Editing a nanobody against a cyanobacterial GIY-YIG nuclease family protein

The target was a GIY-YIG nuclease family protein from Cyanophyceae, possibly just one domain of it. The site was a helical face with a strand running beside it.

Target sequence: MKSGIFAVVNIGRLRLYVGEPCRIKERWSPILAQLEGGQCRHAALQMEWNKYEGNRKVTFHTASDLKKETTLIRYKQLLKDLQTT

Starting nanobody (VHH): QVQLVETGGGLVQAGGSLRLSCVASGGTSSILYTGWFRQAPGKERDFVAGIDSVYGTTYYQDSVKGRFTISRDNAKNTVYLQMNSLKPEDTAVYYCKASALERRGPYEIVDVWGRGTLVTVSS

Here is the predicted structure of the unmutated complex.
């Protein structure tokens, strides 16, 4: 398993798979803009984002952080990335 | 750390126009998002418009669509809010916000706010 191949954002109880750490800016920038504008296509993610207005902590984690039972958005993309490495 | 300075506020008649500027300095290459928010007296601070730093995709609150335009000039590290067809209900302090990616062990998002610029729209 590659160290650092996964970046995951925690938003309340939800987690979003973003991809490799080197792609955080490319992948997160548009999603962040959607969330800030209230226009994220993932309705559950938008709802969790809105719950924590003023108290959001957005950090990015490696694969070891995926062991918990929290819902993971874009899980299919994670599986694809794991299979190609 | 990123710092933001807003300019361009002032008094304008209804139907008029203003252009706000948000000049960023300090680590500007780490910015993922820049947005404009506003706070009218006695109200919460509300989203107005935003732009992502990678693709330049713009987002607007419904009440300002077609009247306000957010844009950026990367060479000047500046994000603009062109406000046309202004209405008295647009009166507020307008704040610029930037979200930046910083390395603090893990990567983190750090939000930075400007001090605000007052826009007053008279009837």
């Amino acid at each position: 398993m590659k160290s650092g191949i996964f970046a995951v954002v925690n938003i309340g109880r939800l987690r979003l798979y973003v991809g490799e750490p080197c792609r955080i800016k490319e992948r997160w920038s548009p999603i962040l803009a959607q969330l800030e504008g209230g226009q994220c296509r993932h309705a559950a993610l938008q709802m969790e984002w809105n719950k924590y207005e003023g108290n959001r902590k957005v950090t990015f984690h490696t694969a070891s952080d995926l062991k918990k039972e929290t819902t993971l958005i874009r899980y299919k993309q994670l599986l694809k990335d794991l299979q190609t490495t | 750390q990123v710092q933001l300075v807003e300019t361009g506020g002032g008094l304008v008649q209804a139907g008029g126009s203003l252009r706000l500027s948000c000049v960023a300095s300090g680590g500007t290459s780490s910015i993922l998002y820049t947005g404009w928010f506003r706070q009218a007296p006695g109200k919460e601070r509300d989203f107005v418009a935003g732009i992502d730093s990678v693709y330049g995709t713009t987002y607007y609150q419904d009440s300002v669509k077609g009247r306000f335009t957010i844009s950026r000039d990367n060479a000047k590290n500046t994000v603009y809010l062109q406000m046309n067809s202004l209405k008295p209900e647009d009166t507020a302090v307008y704040y610029c916000k930037a979200s930046a990616l910083e390395r603090r062990g893990p990567y983190e998002i750090v939000d930075v706010w400007g001090r605000g610029t007052l826009v007053t729209v008279s009837s």

Numbering runs sequentially along each chain rather than by an antibody scheme. At the start, the binder's CDR1 and CDR2 lay against the target's helical stretch from K25 to G37, while CDR3 paired backbone to backbone with the target's strand at V58 and F60. All structures and binding effects here came from computation, not from measurement. Each variant was made from, and compared with, the best design so far.

Binding-wise, the Y59T variant was predicted to be unchanged, and the edit was not kept. In CDR2, tyrosine had rested on the target's A33, Q34 and Q39. Threonine lost Q34 but hydrogen-bonded to the backbone of A33, which may have compensated.

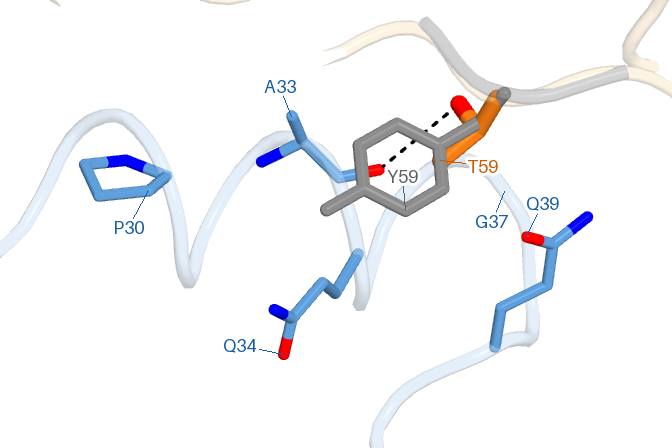
Y59T near target A33, Q34 and Q39, with the old side chain gray, the new one orange and target residues blue. Throughout, dashed lines are the polar contacts of just the one model drawn; the text follows the consensus of the predictions, so the two can differ.

With L32V+S99E introduced, predicted affinity fell sharply. The binder's L32 in CDR1 had sat against the target's K25, W28 and S29, while S99 in CDR3 only grazed the target's L32 and E36. The variant could not be placed reliably, so any explanation is tentative. A shorter side chain at 32 or a new acid beside E36 could each have hurt.

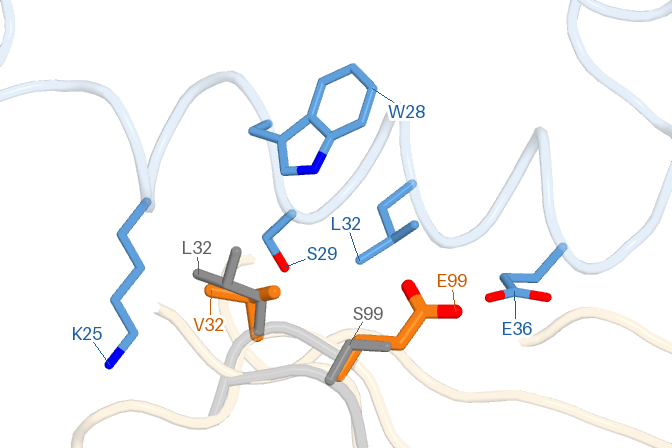
L32V+S99E laid onto the earlier pose, with target K25, W28, S29, L32 and E36.

After V54L, the binder was expected to bind more loosely. This CDR2 valine had fitted against the target's K25, E26 and S29. Leucine gave no trustworthy pose, perhaps because the spot had little room for a longer side chain.

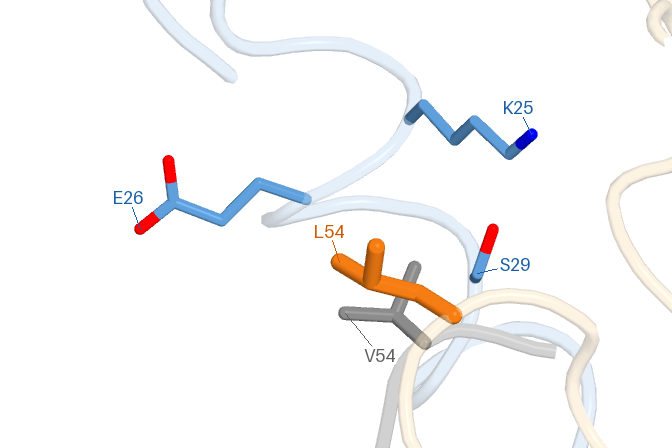
V54L with target K25, E26 and S29.

The next edit was S99F, and the predicted outcome was no change. Phenylalanine reached the target's L32, E36 and W49, well beyond serine, but the binder's I109 traded the target's W28 for L32. The ring may have rearranged the packing more than it added to it. S99 stayed.

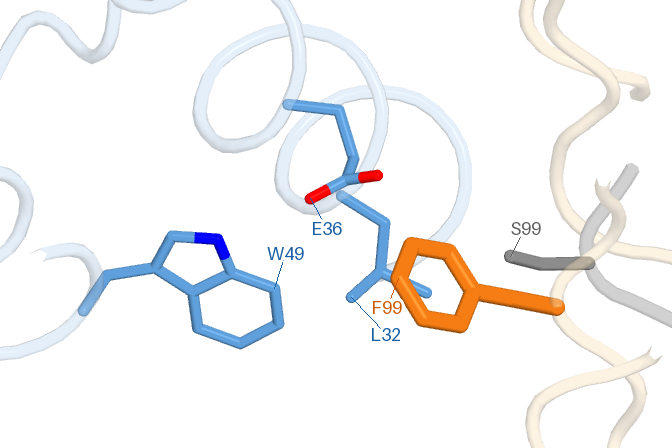
S99F with target L32, E36 and W49.

Y33H seemed to leave modelled affinity lower. In CDR1, histidine touched the same target residues as tyrosine, namely L32, A33 and E36, and the binder's D111 even gained a salt bridge to the target's R56. The contacts did not explain the decline, though the smaller ring may have covered the helix less well.

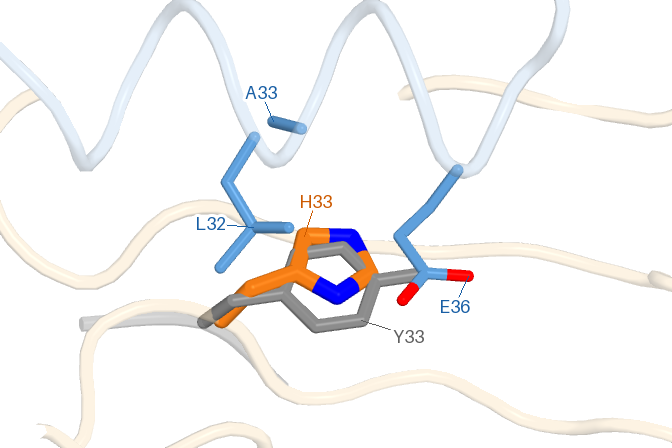
Y33H with target L32, A33 and E36.

For L101I, the prediction was a gain of affinity, making this the best design so far. The CDR3 leucine had leaned on the target's I24 and F60, whereas isoleucine only brushed I24 and V58. The binder's Y107 also left I24, so contacts did not account for the gain. A beta-branched residue may have suited the loop's shape.

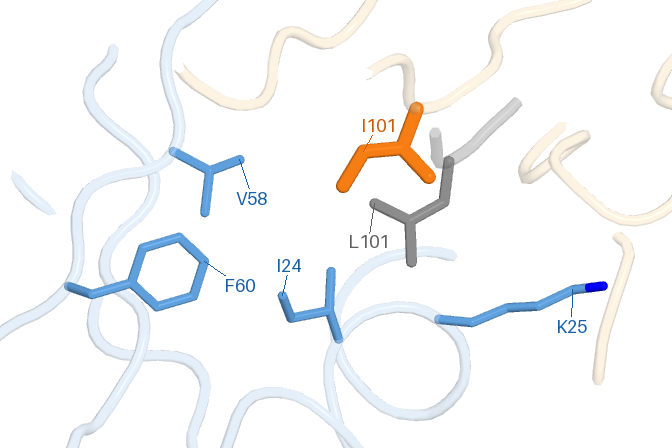
L101I with target I24, K25, V58 and F60.

The Y55K+Y59I variant had impaired predicted binding. In CDR2, Y55 had lain against the target's E26 and P30, but lysine found no lasting partner, even with the acidic E26 nearby. I59 kept the target's A33 and Q39 and lost Q34. Since threonine had been tolerated at 59, I would suspect position 55, though the edits were not separated.

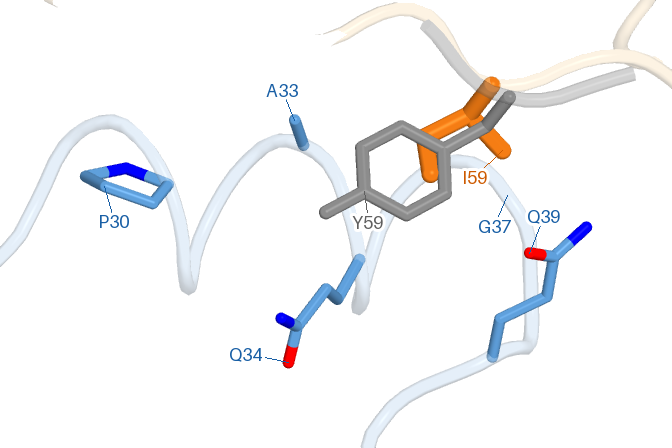
The Y59I edit with target P30, A33, Q34, G37 and Q39.

With D52E introduced, computed affinity held steady. The longer CDR2 acid kept the target's S29 and P30 and reached A33 as well. That extra reach apparently counted for little, and the edit was not carried forward from this variant.

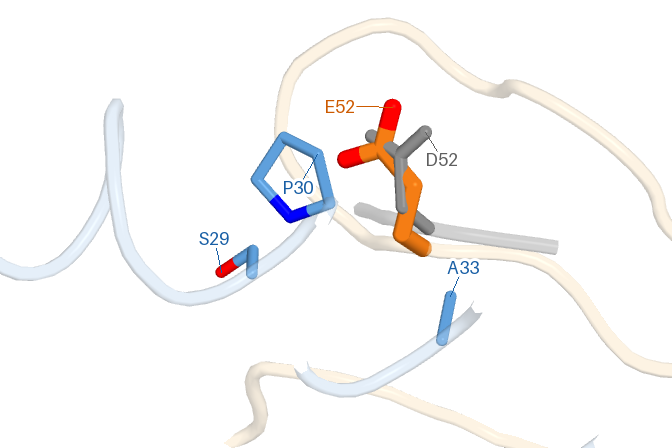
D52E with target S29, P30 and A33.

After S99V+Y107F, the binder was predicted to bind tighter, and both edits were kept. S99, which by then hydrogen-bonded to the target's E36, gave way to a valine nestled against the target's L32 and E36. The binder's K97 also settled against E36. Like the tyrosine before it, F107 rested on the target's F60 and made a backbone hydrogen bond, which in these models went to V58. Compact nonpolar packing at 99 was a plausible cause, but neither edit was tested alone.

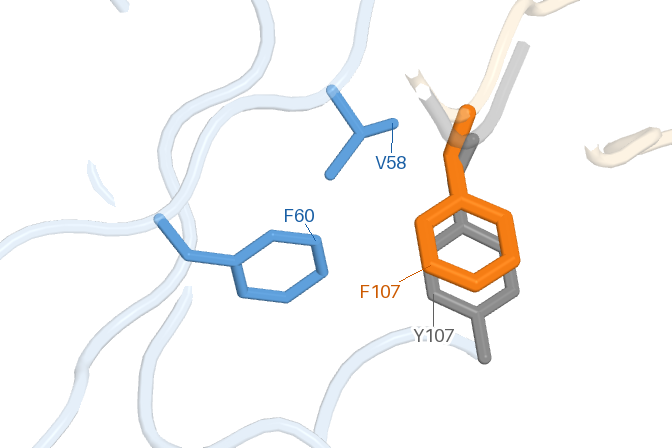
The Y107F edit with target V58 and F60.

Then came Y33I+I101V, and the predicted outcome was a steep decline. I33 still touched the target's L32 and A33 but missed E36, and V101 lost isoleucine's light contact with the target. CDR2 loosened too, with the binder's S53 and V54 both letting go of the target's S29. This variant alone could not apportion the damage.

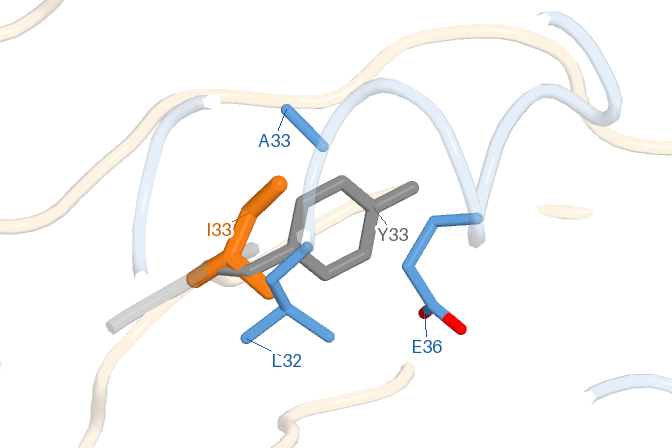
The Y33I edit with target L32, A33 and E36.

L32I+F107L appeared to leave computed affinity lower. The binder's I32 kept leucine's contacts with the target's K25, W28, S29 and L32, and L107 kept the backbone bond to V58 and the contact with F60. With the partners preserved, the cause was unclear. Different branching at 32 or the loss of ring-against-ring packing at 107 might have worsened the fit.

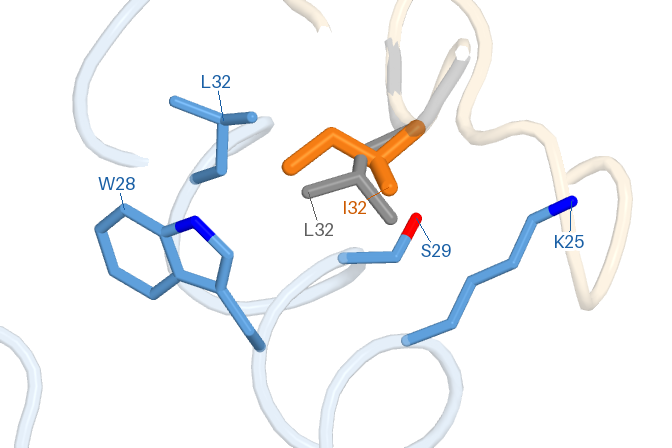
The L32I edit with target K25, W28, S29 and L32.

For I31W, the prediction was a loss of affinity. At this CDR1 position both residues only skimmed the target's K25, so the large ring found nothing new to cover. Elsewhere, the binder's V99 came off the target's E36 while other contacts formed, leaving no clear explanation.

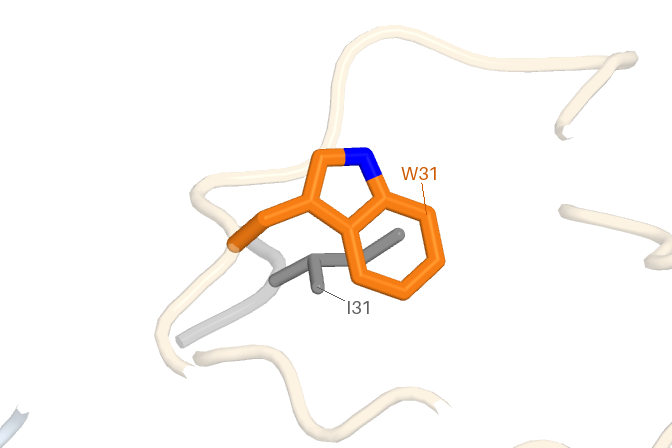
I31W, with no target residue close enough to be drawn.

Binding-wise, the I101V+I109V variant was predicted to be impaired. In CDR3, I109 had packed among the target's V9, W28, R56 and V58. Valine kept only R56, including the backbone hydrogen bond, while V101 lay against V58. Shortening 109 probably underfilled a hydrophobic patch, although 101 may have contributed.

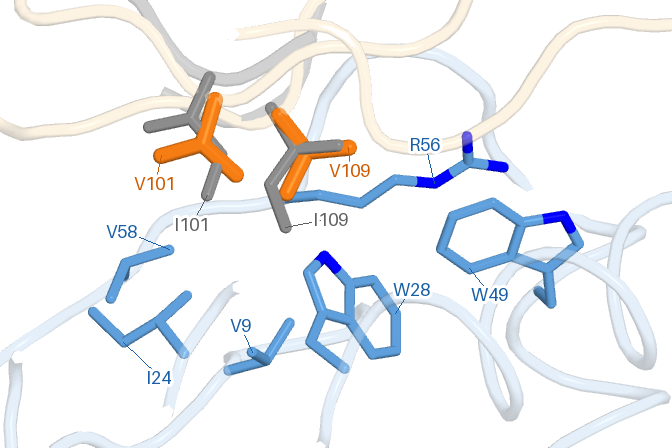
I101V+I109V with target V9, I24, W28, W49, R56 and V58.

With D52E+D111G introduced, predicted affinity rose, and this became the best design so far. E52 added the target's A33 to its contact with S29. In CDR3, D111 had sat near the target's acidic E36 and E53, and glycine removed that like charge without making steady contacts of its own. The gain came despite lost backbone hydrogen bonds from the binder's L32 and S53 to the target's S29. D52E had been neutral in an earlier design, which pointed to relief of repulsion, but D111G was never tried alone.

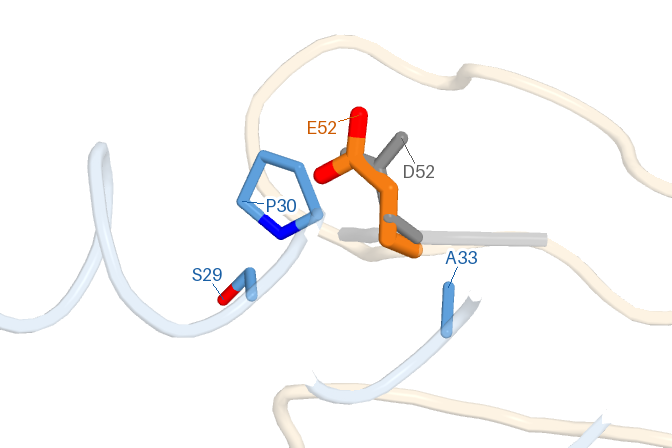
The D52E edit with target S29, P30 and A33.

After K97Y+P106Y, the binder was expected to bind far more loosely. In CDR3, K97 had formed salt bridges with the target's E36 and E53, while P106 hardly reached the target's K57. The variant was modelled in a different pose, with Y97 at the target's P21 and C22 and Y106 on E36. Losing the lysine could have unseated the binder, but so could replacing a proline that stiffened the loop.

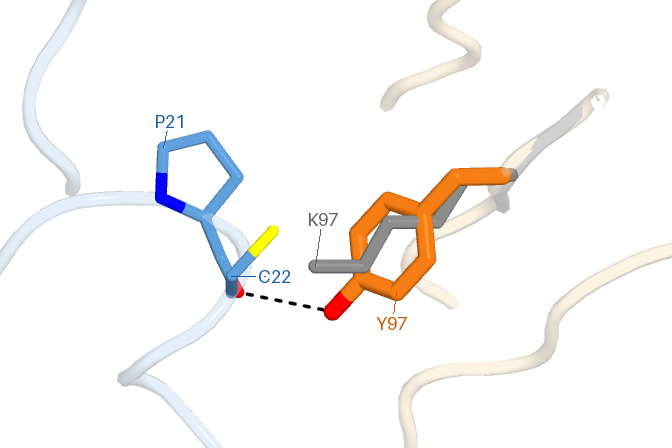
The K97Y edit with target P21 and C22, the old binder laid onto the new pose.

Y33I was then made on its own, and the predicted outcome was a large decline. Isoleucine again missed the target's E36, and the binder's E52 and Y55 lost the target's A33 and P30, respectively. This edit alone could therefore explain much of the earlier Y33I+I101V result. Together with Y33H, it suggested that tyrosine's full size mattered here.

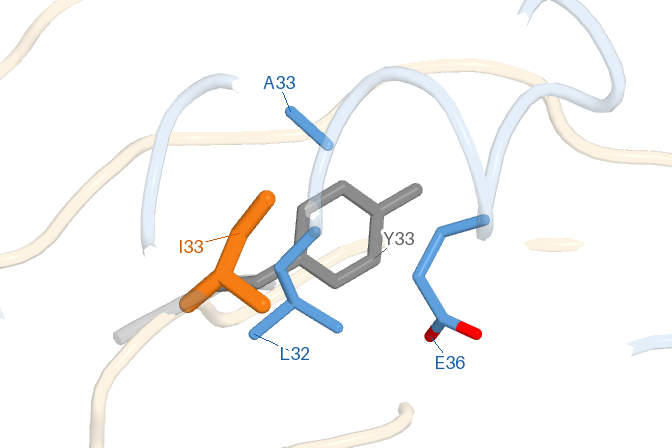
Y33I with target L32, A33 and E36.

Y59F seemed to leave predicted affinity where it was, and Y59 was retained. Phenylalanine lay on the target's A33 and Q34 just as tyrosine had, so the hydroxyl appeared dispensable.

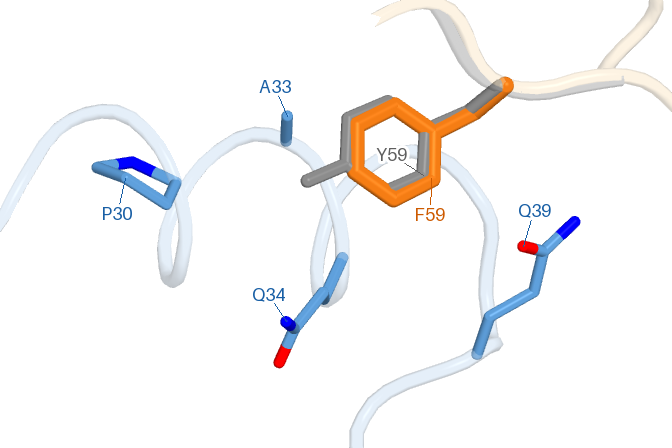
Y59F with target P30, A33, Q34 and Q39.

The best design overall carried D52E+S99V+L101I+Y107F+D111G. It was predicted to bind far better than the start, with a confidently modelled interface.

Final sequence: QVQLVETGGGLVQAGGSLRLSCVASGGTSSILYTGWFRQAPGKERDFVAGIESVYGTTYYQDSVKGRFTISRDNAKNTVYLQMNSLKPEDTAVYYCKAVAIERRGPFEIVGVWGRGTLVTVSS

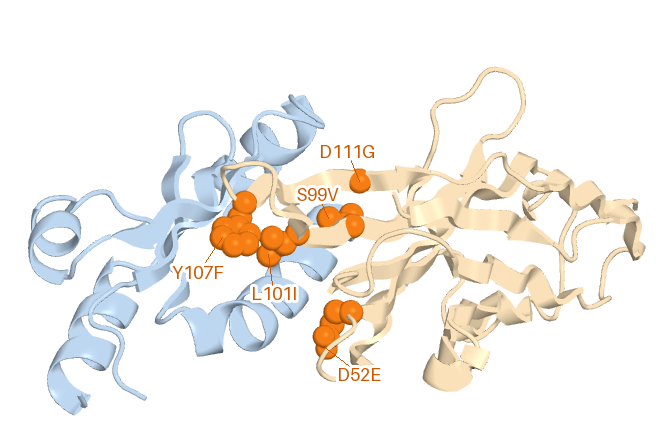
The final complex, with the target pale blue, the binder pale orange and side chains that differ from the start as orange spheres.

For this target, the predictions favored a binder that covered the helix and paired with the neighboring strand. On the helix, that meant tyrosine at binder position 33 and a compact valine at 54, the clearest preferences from single edits. Leucine at 32 and tyrosine at 55 also looked worth keeping, while 52 accepted either acid and 59 accepted tyrosine, phenylalanine or threonine.

In CDR3, the predictions favored isoleucine at 101 and, on the evidence of paired edits, a small nonpolar residue at 99, an aromatic ring at 107 against the target's F60, and isoleucine at 109 to fill the patch around the target's V9, W28 and V58. Facing the target's E36 and E53, they favored lysine at 97 and glycine over aspartate at 111. The things to avoid were acids near that acidic pair, smaller side chains at 33 or 109, and extra bulk at 31 or 54.